# Side-chain swaps in a minibinder for a DUF4136 domain-containing protein

The target is a DUF4136 domain-containing protein.

Target sequence: MKTISILPHLALFVALAMCSQQADKIYHIEGTTVERSAYSCLKEFTGEKEGKFFTEQLIRDLANGNEITPDHYEPAQQYKFHWKENGVIHFIGFEAMQTASELHIQQNQAQAQNSNPLIDYAKMTYRDKTPEEQLRLNRLLDEQLDKSEEPSASSTSDKSLQENVTAMETMAYVPLESGTDYAVYNRKSFSLYVVLGDALLTLNAQVGPYGSVDESRSIELAKKLADKLSELCN

Starting binder sequence: DLKELVERAEKFRRRIRRRRDDDDDFYDFYEELRDLINQAREVIGDNYIDDDDDIDVNNAHQAIRSAKRFILEALFHEFFDDDDDD

Modelled complex:
């Protein structure tokens, strides 16, 4: 009696597949295989368990067979990797993987566009800021700093913080063509933003050391990383 | 040392990302970020001499950039999304 009423939402494989963007609502029925959402699948590779963020195969492919060194920091998680290729240091890293809920993105009941909310968030957020936006952000940072109880301690570092942050948001963003649902790279912060289904990933990709980064090769590395991520959970 | 700087920067970045709504006061994060940047300048500028690779230097810079970027992202959404629906 109770079981029949409880199982209506365990309907069809097709419904489960069609609702992968809403995979949280459709659950495994006894003896059936549920298609995983992108977030669910990618979480197996994020390294929260024993530092297994990237697969060995993914990293090996990115490094073209060169020896990869994981960078171990406390807490003991392997979120960063480096290797050398022809004497040039390469870095990749993972910063975050978030859902729309974790980003506090509110679904509009009358969503006018049939769009992925993470793509909309990324397009609004990870783009070159206008001069007006930059000035507004700089002003907000100054107001936060001016609320300090030590105004005379407002050092060069406070101004440098303000300047560096907003400078990384102008003439910086490069859209990437990839197998992902959306990808954009910040060529000044070396951050890669990827949307795959219900997951927004924040990553790093950099060729060359601090102060001597090869921009075009960094963009190429970022594109390869995005493409490889799109392949992990297909 | 330099490795400790990286660890501090990574812990800070992760704390910002996991902040609760009742802990949305940016003052505490700004003060800690300021201290982190000052420490980074002292450690990198005063004690860093590495001839081959700047792995820990690069990772420290990356972690600080990421923290700055996330604070900016949070400010952007706090004051640009909530103010106007125009």
């Amino acid at each position: 009696m109770k079981t029949i009423s409880i199982l209506p939402h365990l309907a069809l494989f097709v419904a489960l597949a069609m609702c992968s963007q809403q995979a949280d609502k459709i659950y495994h029925i006894e003896g059936t295989t549920v298609e995983r959402s992108a977030y669910s699948c990618l979480k197996e590779f994020t390294g929260e368990k024993e530092g297994k963020f990237f697969t060995e195969q993914l990293i090996r492919d990115l490094a073209n067979g060169n020896e990869i060194t994981p960078d171990h920091y406390e807490p003991a998680q392997q979120y960063k990797f480096h290797w050398k290729e022809n004497g040039v240091i390469h870095f990749i890293g993972f910063e975050a993987m978030q859902t729309a809920s974790e980003l506090h993105i509110q679904q509009n009941q009358a969503q006018a566009q049939n769009s992925n909310p993470l793509i909309d968030y990324a397009k609004m957020t990870y783009r070159d800021k206008t001069p007006e936006e930059q000035l507004r952000l700089n002003r907000l940072l100054d107001e936060q700093l001016d609320k300090s109880e030590e105004p005379s301690a407002s050092s060069t570092s406070d101004k440098s913080l303000q300047e560096n942050v907003t400078a990384m948001e102008t003439m910086a963003y490069v859209p990437l063509e990839s197998g992902t649902d959306y990808a954009v790279y910040n060529r000044k912060s070396f951050s890669l933003y990827v949307v795959l289904g219900d997951a927004l990933l924040t990553l790093n990709a950099q060729v060359g050391p601090y102060g001597s980064v090869d921009e075009s090769r960094s963009i190429e590395l970022a594109k390869k990383l995005a493409d490889k991520l799109s392949e992990l959970c297909n | 040392d330099l490795k400790e700087l990286v660890e501090r920067a990574e812990k800070f970045r992760r704390r910002i990302r996991r902040r609760r709504d009742d802990d949305d006061d940016f003052y505490d994060f700004y003060e800690e970020l300021r201290d982190l940047i000052n420490q980074a300048r002292e450690v990198i500028g005063d004690n860093y001499i590495d001839d081959d690779d700047d792995i820990d230097v690069n990772n420290a810079h990356q972690a600080i950039r990421s923290a700055k970027r996330f604070i900016l992202e949070a400010l952007f959404h706090e004051f640009f999304d909530d103010d106007d629906d125009d």

All structures and binding outcomes described here are computed predictions, not measurements.

## Trial 1: E7D and D35N

Q: If E7D and D35N are made, is the result a stronger or weaker binder?

A: Neither; predicted binding is comparable, so the starting design stays. In the binder's first helix, Glu7 rests against target Tyr73 and Glu74 and hydrogen-bonds to the Glu74 backbone. The shorter Asp only grazes Tyr73, which suggests that these contacts are dispensable. Binder position 35, in the second helix, makes no lasting contact as Asp or Asn.

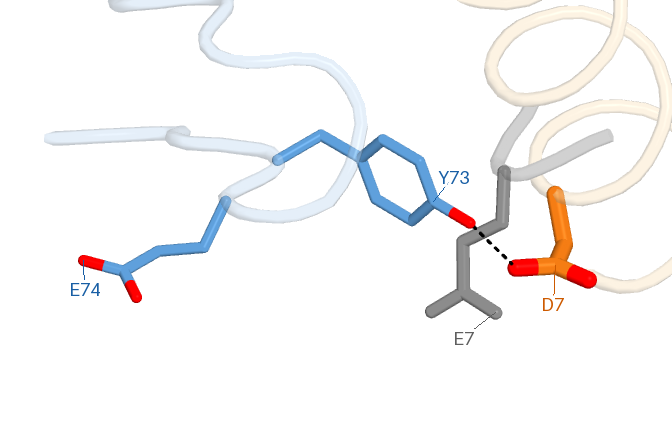
E7D beside target Tyr73 and Glu74, with the old side chain gray, the new one orange and target residues blue. Each close-up shows one of several predicted models, with close polar atoms joined by dashes; the description keeps to bonds found in a majority of the models.

## Trial 2: R41A and H77L

Q: Should I expect R41A and H77L to boost binding?

A: No, expect about the same binding; neither swap is kept. Ala41 removes the second helix's hydrogen bond to target Ser160. In the binder's third helix, His77 touches and hydrogen-bonds to target Tyr121 and Thr125, whereas Leu only leans on Tyr121. Nonpolar contact may be an adequate substitute here.

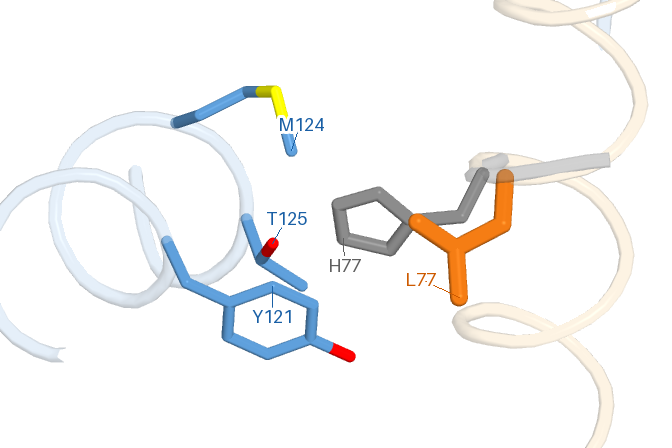
H77L with target Tyr121, Met124 and Thr125.

## Trial 3: L33H, N58T and F76I

Q: Briefly, what do L33H, N58T and F76I do to binding?

A: They are predicted to impair it and are dropped. Binder Phe76 spans target Met124, Lys129 and Leu137, but the smaller Ile reaches only Leu137. Binder His33 still meets target Leu161, now with a polar ring. Binder Thr58 stays against target Phe91, while the hydrogen bond at this position moves from target Gln206 to the Tyr210 backbone. Poorer hydrophobic packing is a plausible cause, though no single swap can be blamed.

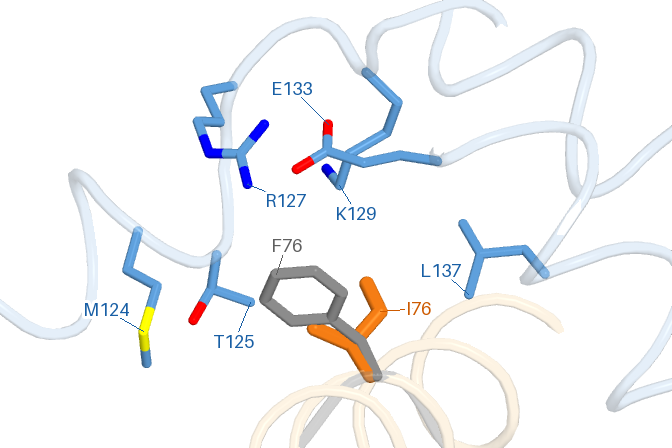
F76I among target residues including Met124, Lys129 and Leu137.

## Trial 4: E10D, S66T and L75I

Q: I'm worried that E10D, S66T and L75I might wreck binding. Should I be?

A: No, they seem to leave predicted binding alone, and the starting design stays. Binder Asp10 preserves the charge of Glu and its salt bridge to target Lys80. Binder Thr66 touches target Glu95 without the hydrogen bond that Ser makes. Binder Ile75 remains hydrophobic, keeping target Leu141 and adding Leu140.

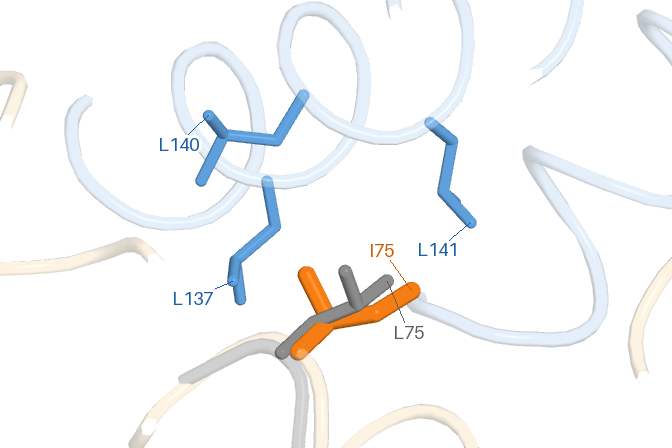
L75I beside target Leu137, Leu140 and Leu141.

## Trial 5: F26H, R65D and L75V

Q: Can you tell me whether F26H, R65D and L75V damage the interface?

A: Binding is predicted to hold, but without a gain the swaps are left behind. Binder Arg65 lies along target Met168, Ser189 and Phe190, while the short, oppositely charged Asp retains only Met168. Binder His26 loses Phe's faint contact with target Gln144, and Val75 trades target Leu141 for Leu140. Neither the length nor the charge of binder Arg65 appears essential.

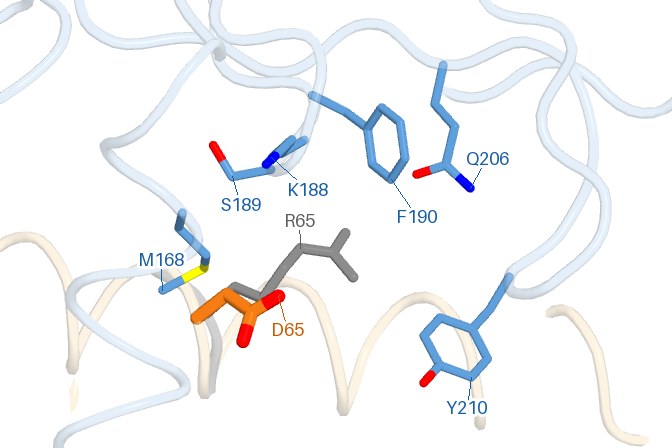
R65D with target residues including Met168, Ser189 and Phe190.

## Trial 6: L33D and K68T

Q: With L33D and K68T, would you call the result a stronger or weaker binder?

A: Weaker, by prediction, so both are discarded. Binder Leu33 and Lys68 both lie against target Leu161. Asp33 makes no stable contact, and Thr68 keeps only target Val165 and Met168. The binder also shifts on the target. Uncovering hydrophobic Leu161 may explain the decline, and either swap could contribute.

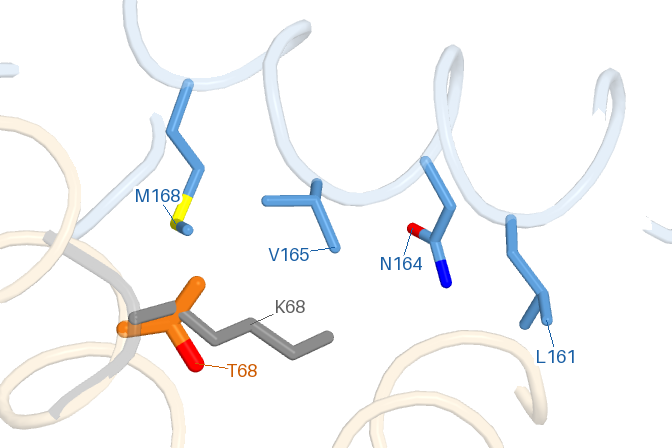
K68T facing target Leu161, Asn164, Val165 and Met168.

## Trial 7: R14H, L33R and Q62I

Q: Should I expect a boost from R14H, L33R and Q62I?

A: No, expect a decline; the starting design remains the best design so far. Binder Arg33 leaves target Leu161 and only brushes Leu141 and Val165. Binder Ile62 meets target Phe91 but gives up Gln's hydrogen bond to Lys80 and contact with Asn204. Binder His14 touches target Ala76 in place of Pro75 and Gln77. His, Asp and Arg at binder position 33 all accompany declines, suggesting a preference for a nonpolar side chain, although none is tested alone.

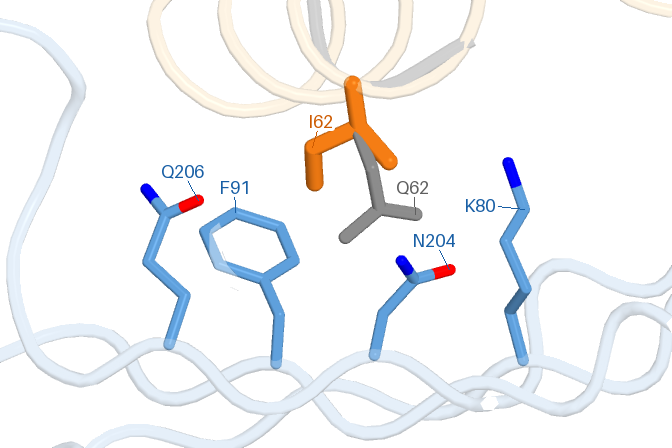
Q62I among target Lys80, Phe91, Asn204 and Gln206.

## Trial 8: R41E and I55L

Q: In short, how do R41E and I55L affect binding?

A: No real effect is predicted, and neither is kept. Binder Leu55, as hydrophobic as Ile, holds on to target His82 and Phe91 but loses Ile89. Binder Glu41 forfeits Arg's hydrogen bond to target Ser160, just as Ala does, so that bond probably matters little.

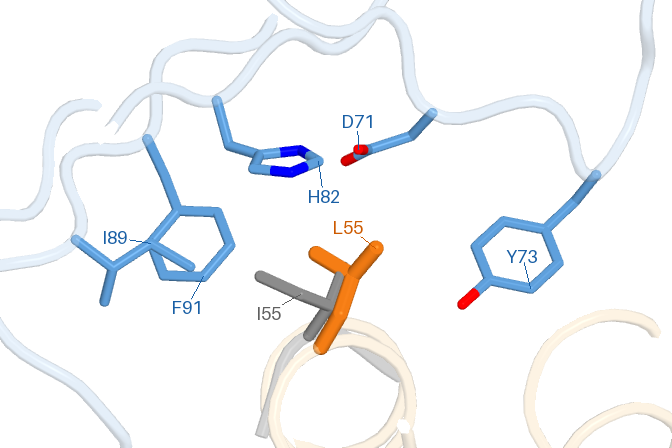
I55L with target residues including His82, Ile89 and Phe91.

## Trial 9: Y27S, R34L and F80R

Q: Should I worry that Y27S, R34L and F80R might wreck binding?

A: No, they are predicted to enhance it, and all three are carried forward in the best design so far. Binder position 34 exchanges a salt bridge with target Asp158 for leucine packing against Leu145, Asp158 and Leu161. Binder Ser27 keeps Tyr's contact with target Lys147, and its backbone now hydrogen-bonds to Gln144. Binder Arg80 merely skims target Met124, losing Phe's contacts with Glu133, Arg136 and Leu137. A closer fit of the second helix may outweigh that loss, but the credit belongs to the swaps as a group.

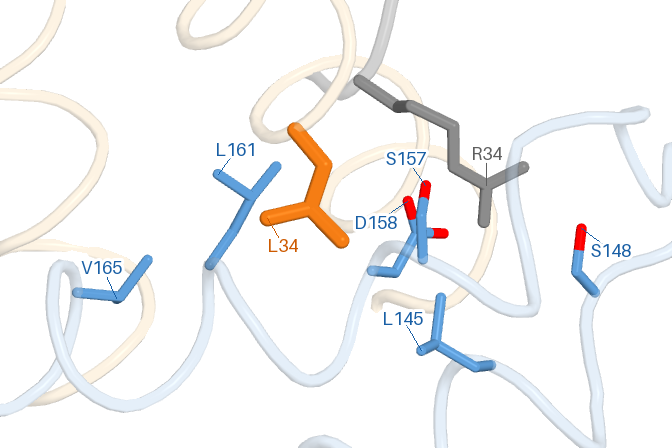
R34L with target residues including Leu145, Asp158 and Leu161.

## Trial 10: D35N and L72N

Q: Could you tell me whether D35N and L72N damage the interface?

A: Yes, predicted binding suffers badly, and both are rejected. Binder Leu72 sits against target Val165 and Thr166. Asn touches Val165 and Glu169 and hydrogen-bonds to the Val165 backbone, yet the binder shifts and its Ser27 loses target Gln144. D35N again makes no lasting contact and is tolerated in trial 1, so L72N is the likelier cause. A new hydrogen bond may not repay the cost of putting a polar amide in a nonpolar spot.

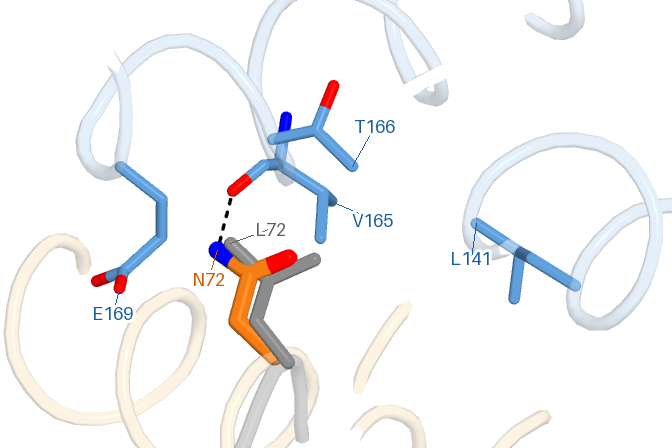
L72N beside target Leu141, Val165, Thr166 and Glu169.

## Trial 11: E10P and H77Y

Q: If E10P and H77Y are made, is the binder stronger or weaker?

A: Much weaker in the prediction, so neither is kept. Binder Pro10 loses the salt bridge to target Lys80 and, as the binder moves, meets Leu103 and His104. Binder Tyr77 retains target Tyr121 and Met124 but loses the hydrogen bond to Thr125. Proline lacks the backbone NH that a helix relies on and may distort the first helix, though the bulkier Tyr could also contribute.

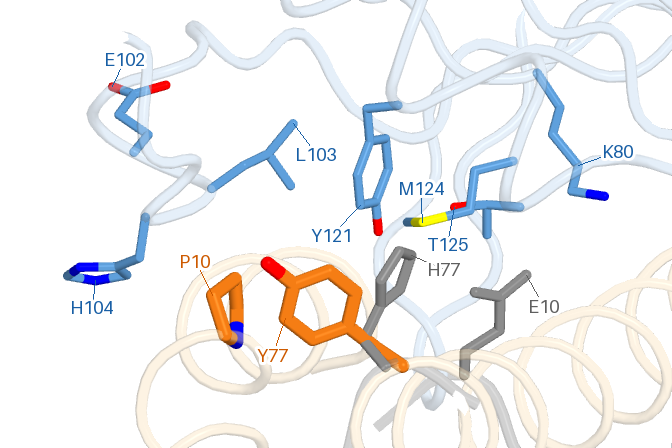
H77Y and E10P with target residues including Lys80, Leu103, His104, Tyr121 and Met124.

## Trial 12: E31K and I71M

Q: Should I expect E31K and I71M to boost binding?

A: Yes, a boost is predicted, and both join the best design so far. In the binder's second helix, Glu31 hydrogen-bonds to target Ser148, whereas Lys simply rests against it. Binder Ile71 grazes target Leu141, and Met has no persistent partner. Elsewhere, binder Glu7 regains target Tyr73 and Glu74, while Arg17 loses its salt bridge to target Glu95. These contacts do not clearly explain the gain.

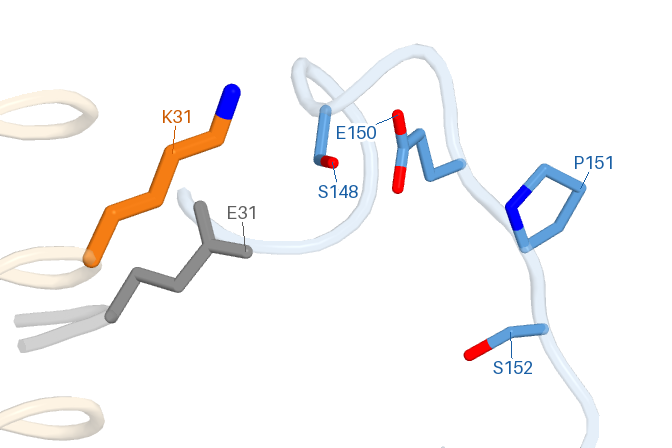
E31K near target Ser148, Glu150, Pro151 and Ser152.

## Trial 13: N58E and E73D

Q: Briefly, what do N58E and E73D mean for binding?

A: They impair predicted binding and are dropped. Binder Glu58 keeps Asn's contacts with target Phe91, Pro209 and Tyr210 and adds a hydrogen bond to Gln206. Binder Asp73 still touches target Thr125, but loses Glu's hydrogen bonds to Tyr121 and Tyr126 and sits near the similarly charged Glu169. Shorter reach and repulsion at position 73 plausibly outweigh any benefit at 58.

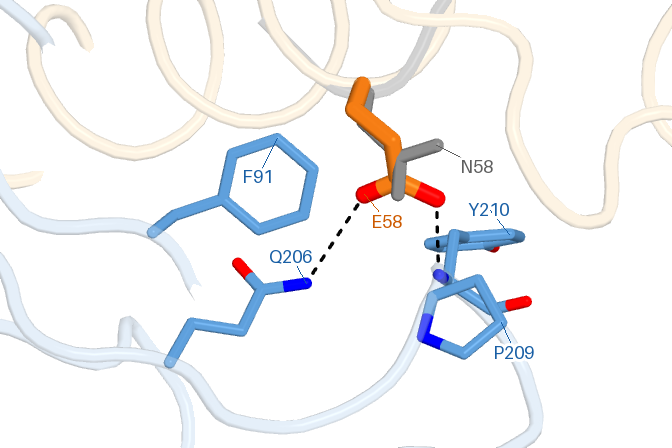
N58E with target Phe91, Gln206, Pro209 and Tyr210.

## Trial 14: R13M, H77E and R80Y

Q: I'm worried that R13M, H77E and R80Y might ruin binding. Should I be?

A: Yes, binding is predicted to worsen sharply, and none is kept. Binder Met13 loses Arg's hydrogen bond to the backbone of target Glu95. Binder Glu77 loses His's hold on target Tyr121, Met124 and Thr125. The binder settles differently, with its Tyr80 hydrogen-bonding to target Arg127 instead of touching Met124. A charge at position 77 may suit this patch less than His or Leu does, but the swaps' effects cannot be separated.

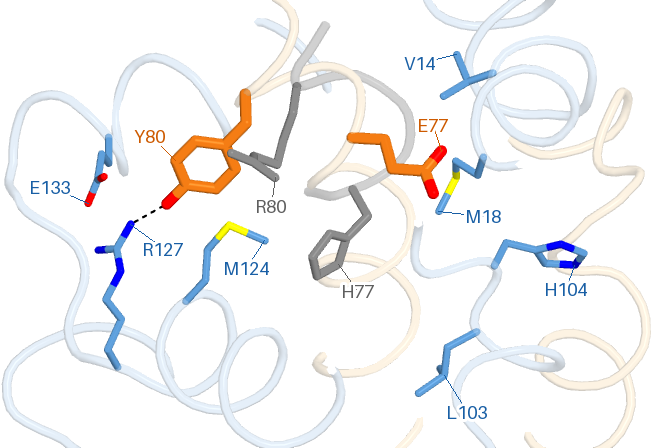
H77E and R80Y with target residues including Met124, Arg127 and Glu133.

## Trial 15: R13Q, L34S and F79L

Q: Can you tell me whether R13Q, L34S and F79L damage the interface?

A: Yes, binding is expected to suffer, so the best design so far is unchanged. Binder Gln13 only brushes target Lys80 and Glu95, without Arg's hydrogen bond to the Glu95 backbone. The binder's small, polar Ser34 loses target Leu161 and scarcely reaches Asp158. Binder Leu79 keeps target Leu140 and adds Arg136, so the losses at 13 and 34 seem the likelier causes.

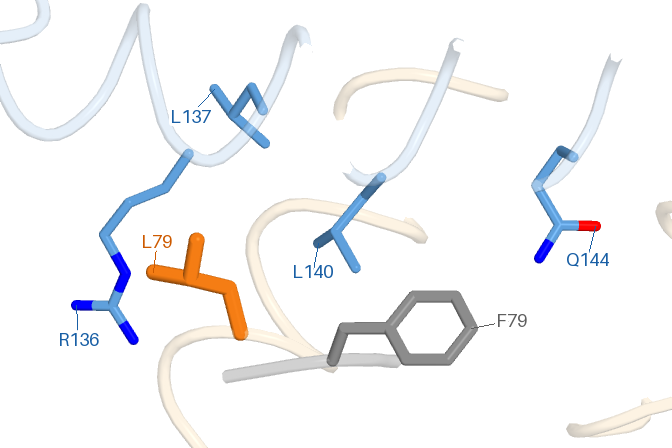
F79L beside target Arg136, Leu137, Leu140 and Gln144.

## The resulting design

The overall best design comes from trial 12 and carries Y27S, E31K, R34L, I71M and F80R. It is predicted to bind far better than the starting design, and its interface is modelled with confidence.

Final binder sequence: DLKELVERAEKFRRRIRRRRDDDDDFSDFYKELLDLINQAREVIGDNYIDDDDDIDVNNAHQAIRSAKRFMLEALFHEFRDDDDDD

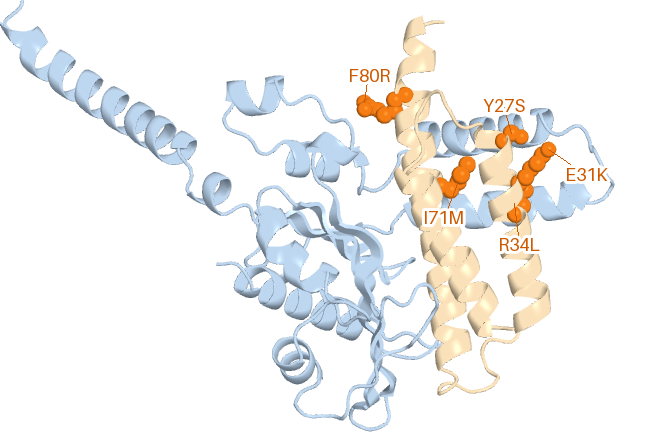
The whole final complex, with the target pale blue, the binder pale orange and side chains that differ from the start as orange spheres.

## What this target wants from a binder

The predictions favor nonpolar side chains facing the target helix that carries Leu161 and Val165, with leucine at binder positions 33, 34 and 72. The binder's third helix carries much of the interface. There, they favor Phe76 against target Leu137, an acid as long as Glu73 to reach target Tyr121 and Tyr126, and His or Leu at 77. In the first helix, they favor Glu or Asp at 10 for target Lys80, and Arg13 for the backbone of target Glu95.

Binder Ser27, Lys31, Met71 and Arg80 accompany predicted gains, though every trial combines swaps, so individual preferences remain inferences. Positions 41 and 65 appear permissive, and 55 and 75 accept similar aliphatic side chains.

The predictions argue against polar or charged replacements for leucines 33, 34 and 72, proline at 10, a shorter acid at 73 and a negative charge at 77.